A minibinder for an archaeal PUA-like domain

Target sequence: MTKLEILDKTKKKKIIENLDKNYGIENMHHLFIRSGNDKIRIYSGGLSWEELNLFGKNLRVELIGASLGKIEEDNLRINFDILNLPEIKSQINKNTVEISSTEILEWLKGKSLEINTEKITKNSLVIMKNNGDLLGVAKNRKTYIQNYVPKERRIKN

Starting binder, 64 residues: MSDIILFEFTVRDPGGNRLTLKFFYDPQGRPRVEIVSDDNDDDSEMFKLAKKIVVKLFDFLPKR

Here is the predicted structure of the unmutated complex.
Amino acid sequence: MTKLEILDKTKKKKIIENLDKNYGIENMHHLFIRSGNDKIRIYSGGLSWEELNLFGKNLRVELIGASLGKIEEDNLRINFDILNLPEIKSQINKNTVEISSTEILEWLKGKSLEINTEKITKNSLVIMKNNGDLLGVAKNRKTYIQNYVPKERRIKN
Amino acid sequence: MSDIILFEFTVRDPGGNRLTLKFFYDPQGRPRVEIVSDDNDDDSEMFKLAKKIVVKLFDFLPKR
Repeated sequence: MTKLEILDKTKKKKIIENLDKNYGIENMHHLFIRSGNDKIRIYSGGLSWEELNLFGKNLRVELIGASLGKIEEDNLRINFDILNLPEIKSQINKNTVEISSTEILEWLKGKSLEINTEKITKNSLVIMKNNGDLLGVAKNRKTYIQNYVPKERRIKN
Repeated sequence: MSDIILFEFTVRDPGGNRLTLKFFYDPQGRPRVEIVSDDNDDDSEMFKLAKKIVVKLFDFLPKR
């Protein structure tokens, strides 16, 4: 059974500081929910914490919100799917890597790319983009970019 | 590309019945909602909560 915790202001602030450091995301008005030990979800559906508790008095909430990401080595790896939310996408301004249109297909198939990223810190998390489109999250291994596009989001052929 | 899931909600009642809401963009980029429930009673507490969540969330989801 997965434990859910609605994060208080202090815990939420720490996550936002990490998002700002790594991606430039400064403003998030969502409820933050930790699922298990390392997964973070967000909820902005207009129901208050009090309203959720009233409806859930006889009900057990097992999962709620959009997956924001997973905490790895004290950094939040932002999830592929949430990159398309306009309030997230519009704030991303750090650690992005532009790839060419010829690289998009291999990237979306799940391949790692051999790209020179000497100006980006080794083992940092980066967001791959092409012409304004956000194509996923990766880890910079200096001589190659390790692909974190989820298996279920990859294209074939 | 396949559907992109924006939001999930899963709840269980004391009898063990489960209800899941999924909000997603379909292949045409339109926001959609799917409700899957073990209980067919649409007056149940789970369905009442689901309906309230759908109303509050669907109007605020951005069109893709």

The target is the RNA-binding PUA-like domain-containing protein of rRNA small subunit methyltransferase F from Candidatus Pacearchaeota. The binder's first strand pairs with the target's backbone from R60 to G65, and its helix lies against target G46, L47, F55 and L59. All structures and binding outcomes here are predicted by computation, and none is measured.

Each mutant is made from the template, the best design so far. Residues belong to the binder unless marked as the target's.

Problem. What is the call on P14A, L49F and L57A together: keep, cut or indifferent?

Solution. Cut; predicted binding worsens. In the template, P14 touches target N58, L49 rests against target F55, and L57 has no regular partner. The mutant yields no reliable complex. Phenylalanine may crowd the helix face, or alanine may loosen the loop, but the three mutations cannot be separated.

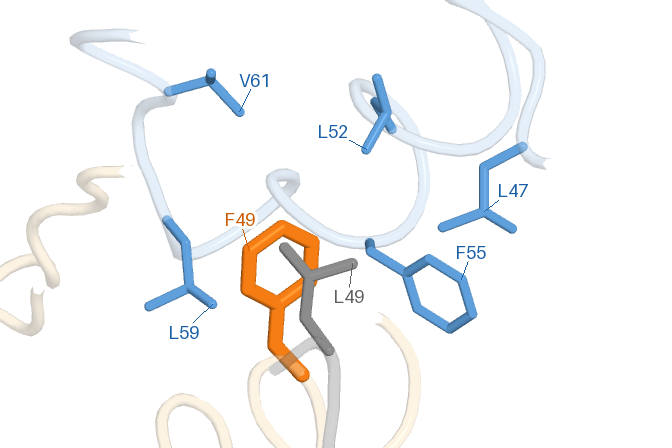
L49F near target L47, F55 and L59, with the old side chain gray, the new one orange and target residues blue. In every panel, a dashed line is a polar contact in that particular model; some don't hold up in repeat predictions, and the text doesn't count them.

Problem. How do K52L, L57E and F60Y together alter recognition of the target?

Solution. Predicted recognition improves. Position 52 gives up a salt bridge to target E51 and contact with target F55. However, two previously idle positions engage: E57 hydrogen-bonds to target Y43 and the target G46 backbone, while Y60 lies against target G45 and G46. Glycines leave the backbone exposed, which plausibly suits both a polar group and a flat ring. No mutation earns the credit alone, and all three enter the template.

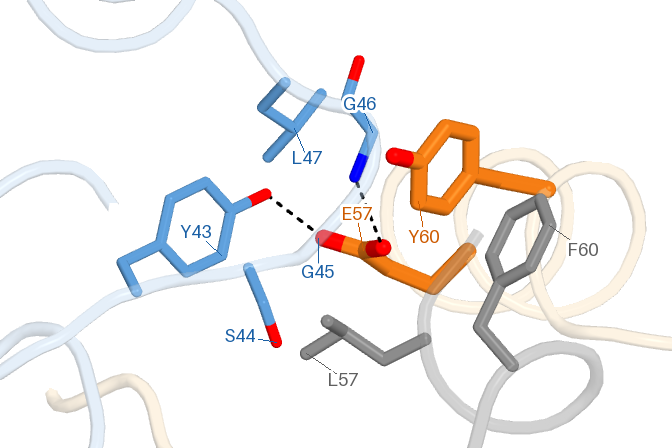
L57E and F60Y beside target residues Y43 to L47.

Problem. Claim: adding L6M, D13H and Y60T makes a better binder. Agree or disagree?

Solution. Disagree; it is predicted to bind worse, and no dependable arrangement emerges. L6 and D13 only graze the target, whereas Y60 covers target G45 and G46. Losing that ring is a reasonable suspect, though not an isolated one.

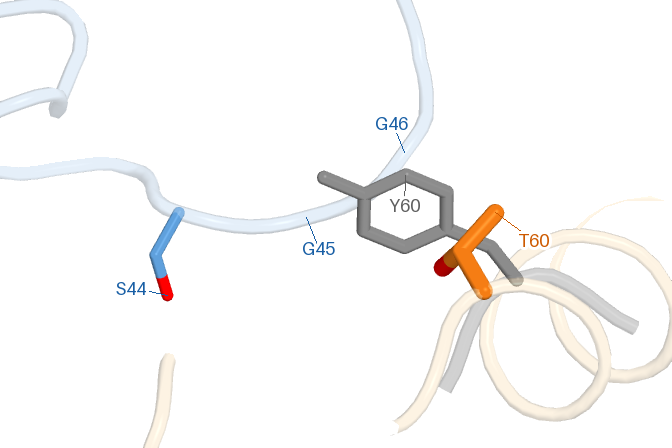
Y60T beside target S44, G45 and G46.

Problem. Would R12E be expected to raise or lower binding?

Solution. Lower it, most likely. R12 makes a backbone hydrogen bond with target R60 and a salt bridge with target E62. The mutant cannot be placed with confidence, probably because glutamate turns the attraction to target E62 into repulsion.

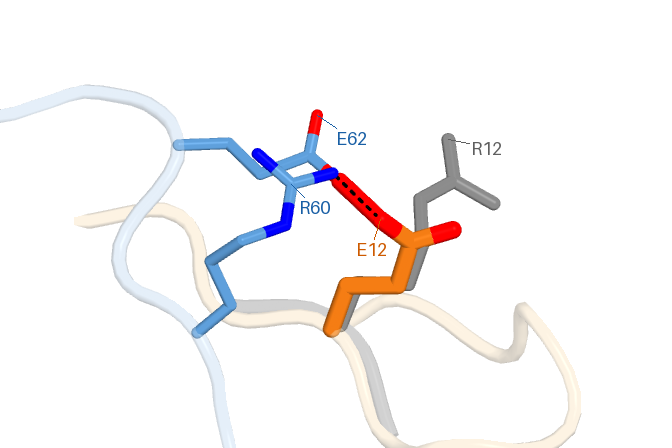
R12E with target R60 and E62.

Problem. Keep, cut or indifferent on I5Y, E8R and R18Q together?

Solution. Indifferent; predicted binding is flat. Y5 gains a hydrogen bond to the target G65 backbone. R8 puts a like charge near target R41, where E8 had a salt bridge, and position 18 trades its salt bridge to target E62 for a hydrogen bond. Gains and losses may cancel, or each may be small. The template stands.

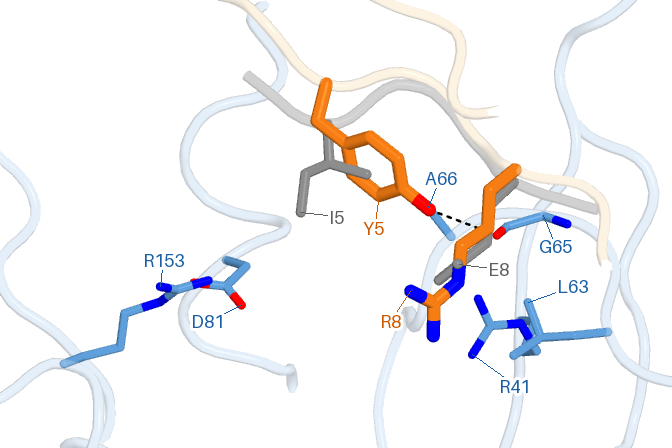
E8R and I5Y near target R41, L63, G65 and A66.

Problem. How does R18K alter recognition?

Solution. Predicted recognition is essentially unchanged, so R18 stays. The shorter lysine only brushes target E62, and the salt bridge goes. That bridge appears dispensable, perhaps because R12 already pairs with the same glutamate.

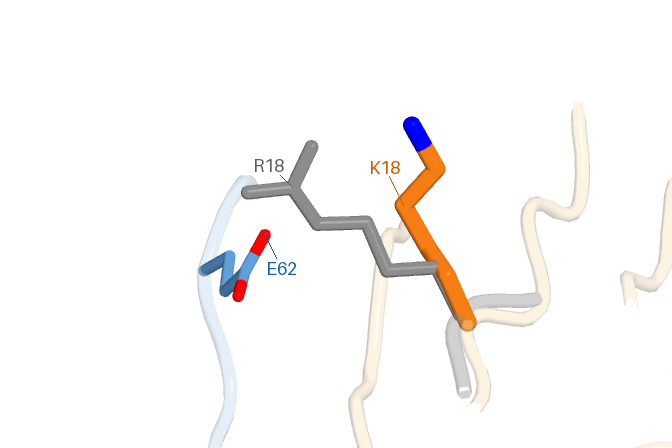
R18K with target E62.

Problem. Claim: the E8K mutant outperforms the template. Agree or disagree?

Solution. Disagree; predicted binding is about equal, and E8 stays. Lysine loses the salt bridge to target R41 but preserves contact with target L63 and the backbone bond to target G65. As with E8R, the strand pairing seems to matter more than the charge.

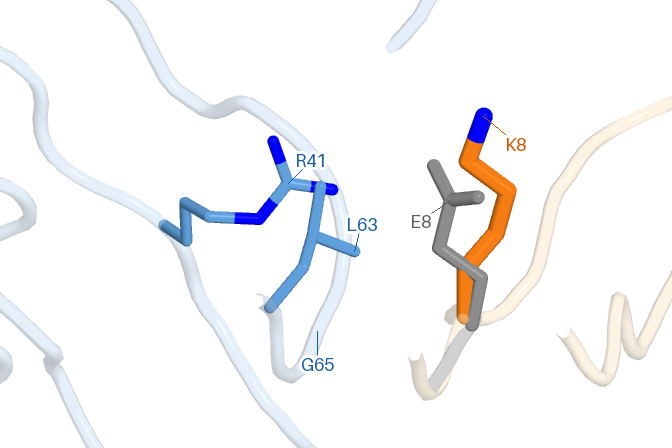
E8K with target R41, L63 and G65.

Problem. Should V11I raise or lower binding?

Solution. Neither; predicted binding hardly moves. Valine touches target V61, while isoleucine touches target L59 instead. One hydrophobic contact replaces another, and the template keeps valine.

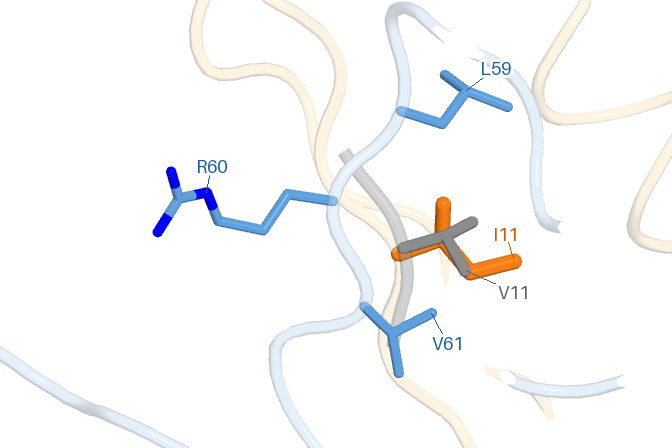
V11I with target L59, R60 and V61.

Problem. What is the call on I53R?

Solution. Cut; predicted binding worsens greatly. I53 nestles against target L47 and F55, and with arginine no credible complex forms. A long, charged side chain presumably pays heavily for being shielded from water among these hydrophobic neighbours.

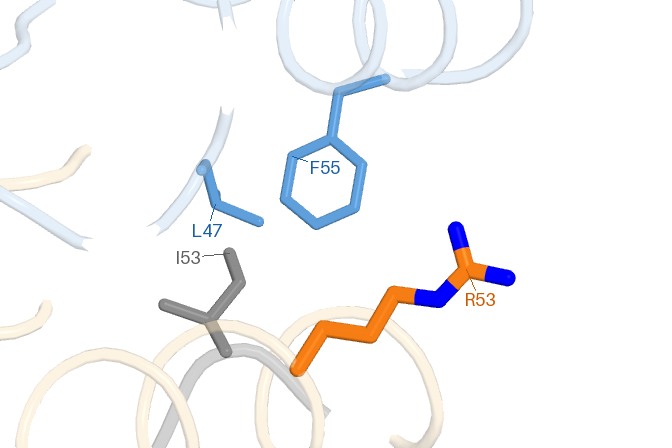
I53R with target L47 and F55.

Problem. What does K56S do to recognition?

Solution. Predicted recognition improves greatly. Lysine touches target L47 and forms a salt bridge with target E51, whereas serine sits against target G46 and L47. The binder also repositions. F7 and F9 give up some contacts around target Y43 to L47, but the N-terminus engages: S2 hydrogen-bonds to the target E152 backbone, the D3 backbone bonds to target R153, and I4 meets target D81. The small side chain probably lets the helix settle in a way that lysine obstructs. K56S joins the template.

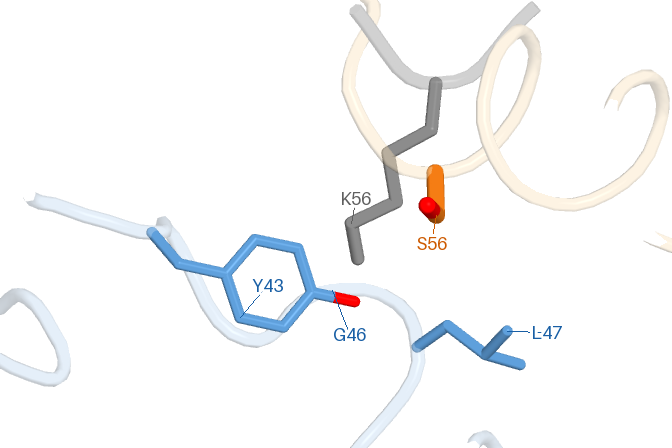
K56S near target Y43, G46 and L47, with the old binder laid onto the new pose.

Problem. Claim: I5Q gives a better binder. Agree or disagree?

Solution. Disagree; it is predicted to bind worse. Both residues make the same backbone hydrogen bond to target D81, so the contacts do not explain the loss.

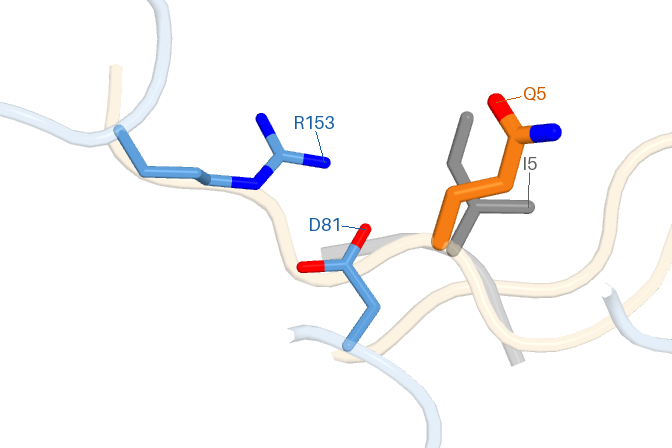
I5Q with target D81 and R153.

Problem. Would S2P, I5Q and S56K together raise or lower binding?

Solution. Lower it sharply, by prediction. S2 hydrogen-bonds to target E152 and R153, but proline, lacking both a hydroxyl and a backbone NH, holds neither. Q5 loses the bond to target D81. K56 regains its salt bridge to target E51, and the binder shifts, with D3 and I4 letting go. This resembles an undoing of K56S, although all three mutations may contribute.

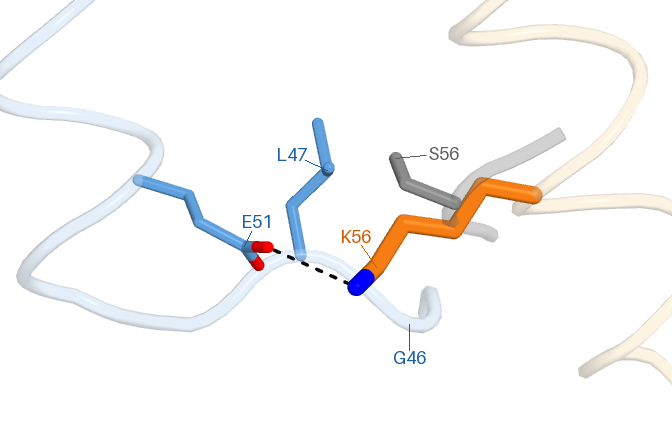
S56K near target G46, L47 and E51, with the old binder laid onto the new pose.

Problem. Keep, cut or indifferent on P62R?

Solution. Cut; predicted binding worsens greatly. Neither proline nor arginine makes lasting contact with the target here, yet the binder moves and loses its N-terminal bonds to target E152 and R153. The effect looks indirect. Proline may constrain the tail after the helix, but local contacts offer no explanation.

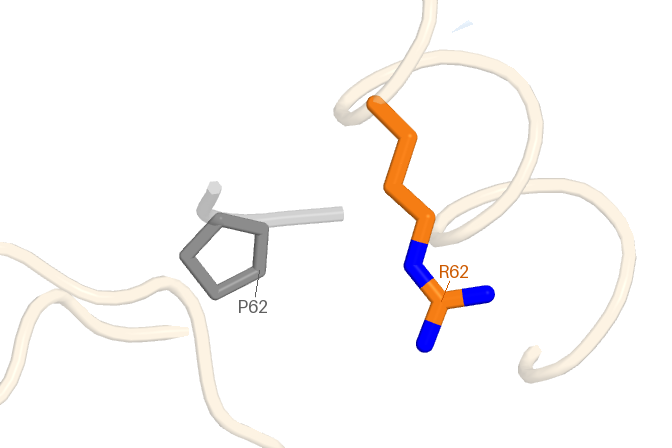
P62R, with the old binder laid onto the new pose and no target residue near enough to draw.

Problem. How do S2D, T10F and Y60V together alter recognition?

Solution. Predicted recognition is far worse, with no trustworthy complex. All three positions have partners in the template: S2 bonds to target E152 and R153, T10 pairs with the backbone of target E62 and L63, and Y60 now leans on target S44 and L85. Added charge, added bulk or the lost ring could each be responsible.

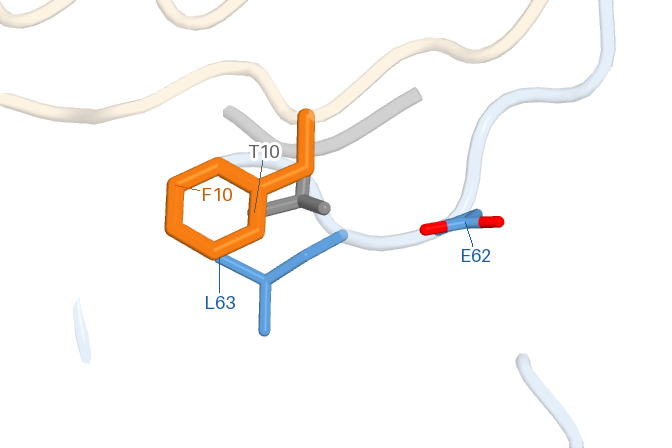
T10F with target E62 and L63.

Problem. Claim: R64Q improves on the template. Agree or disagree?

Solution. Disagree; the two are predicted to bind about equally. This terminal position stays clear of the target with either side chain. E57 picks up a hydrogen bond to the target G46 backbone without evident benefit, and R64 stays.

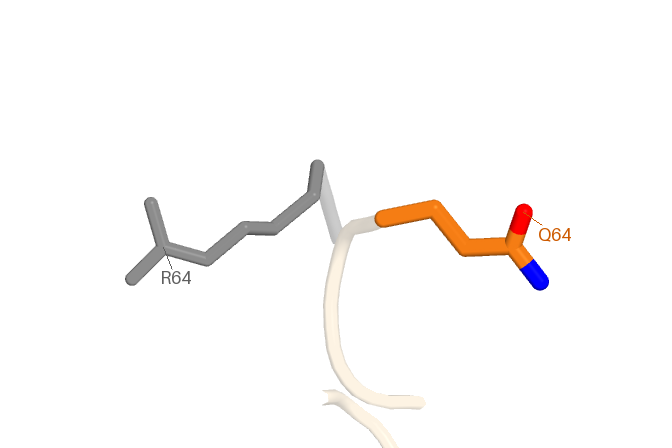
R64Q, with no target residue near enough to draw.

Problem. On the present template, would V11I raise or lower binding?

Solution. Lower it greatly, the prediction says. V11 now touches both target L59 and V61, and the isoleucine mutant finds no convincing placement. The same mutation was neutral before K56S, so the repositioned binder may leave no room for an extra carbon. Tolerance on one template need not transfer to another.

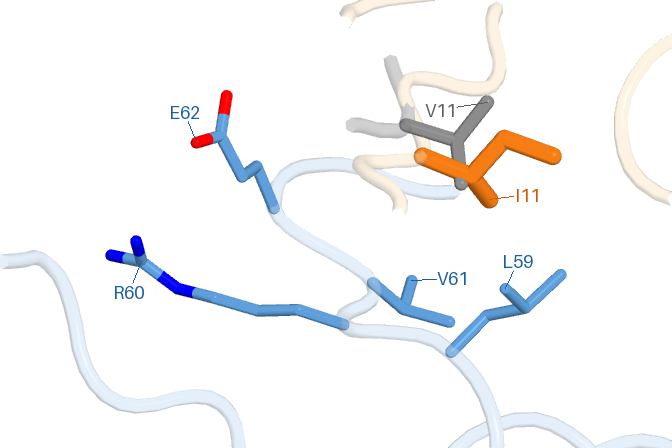
V11I with target residues L59 to E62.

Problem. What is the call on Y60S?

Solution. Cut; predicted binding worsens. Tyrosine reaches target S44 and L85, while serine only skims target S44. E57 gains a bond to the target G46 backbone, but I5 loses its bond to target D81. Serine retains a hydroxyl, so the ring's size and reach are probably what count, consistent with the mutants containing Y60T and Y60V.

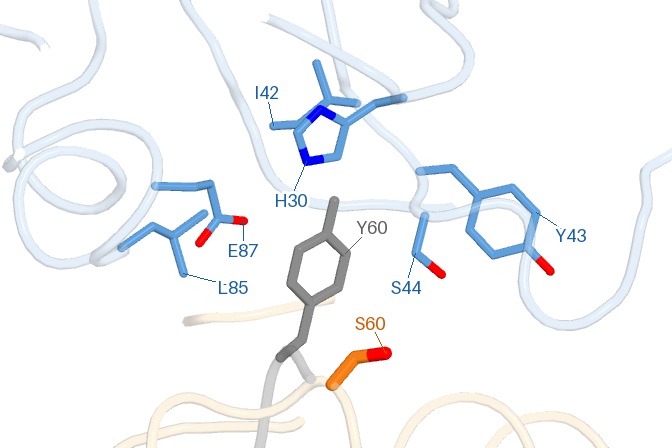
Y60S among target Y43, S44 and L85.

The best design overall carries K52L, K56S, L57E and F60Y. It is predicted to bind far better than the start, with a confidently modelled interface.

Final binder: MSDIILFEFTVRDPGGNRLTLKFFYDPQGRPRVEIVSDDNDDDSEMFKLAKLIVVSEFDYLPKR

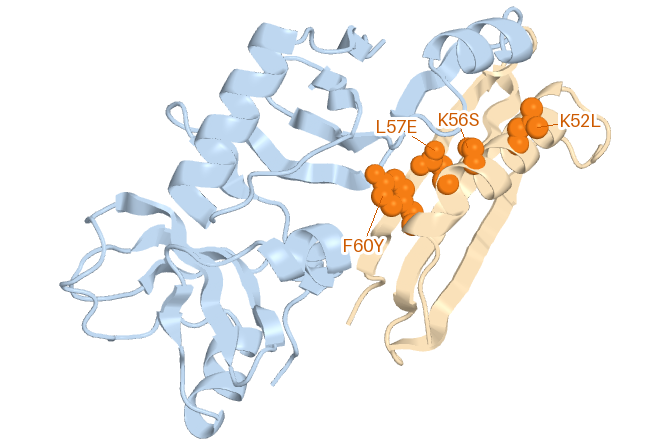
The final complex, target pale blue and binder pale orange, with side chains that differ from the start as orange spheres.

What does this target want? The predictions favor a strand paired with target R60 to G65, with F7 and F9 against its hydrophobic residues, a compact valine at 11, and a positive R12 facing target E62. On the helix they favor hydrophobic I53 against target L47, a small residue at 56, and a large ring at 60. E57, bonded to target S44, and L52, against target F55, belong to this arrangement but are never tested singly. The favored pose also holds S2 and D3 against target E152 and R153.

The salt bridges from positions 8 and 18 appear optional, at least before K56S, and position 64 tolerates glutamine. The predictions argue against an acid at 12, arginine at 53, lysine at 56, extra bulk at 11 in the final pose, and a small side chain at 60. They also favor leaving I5 and P62 in place, although direct contacts do not show why.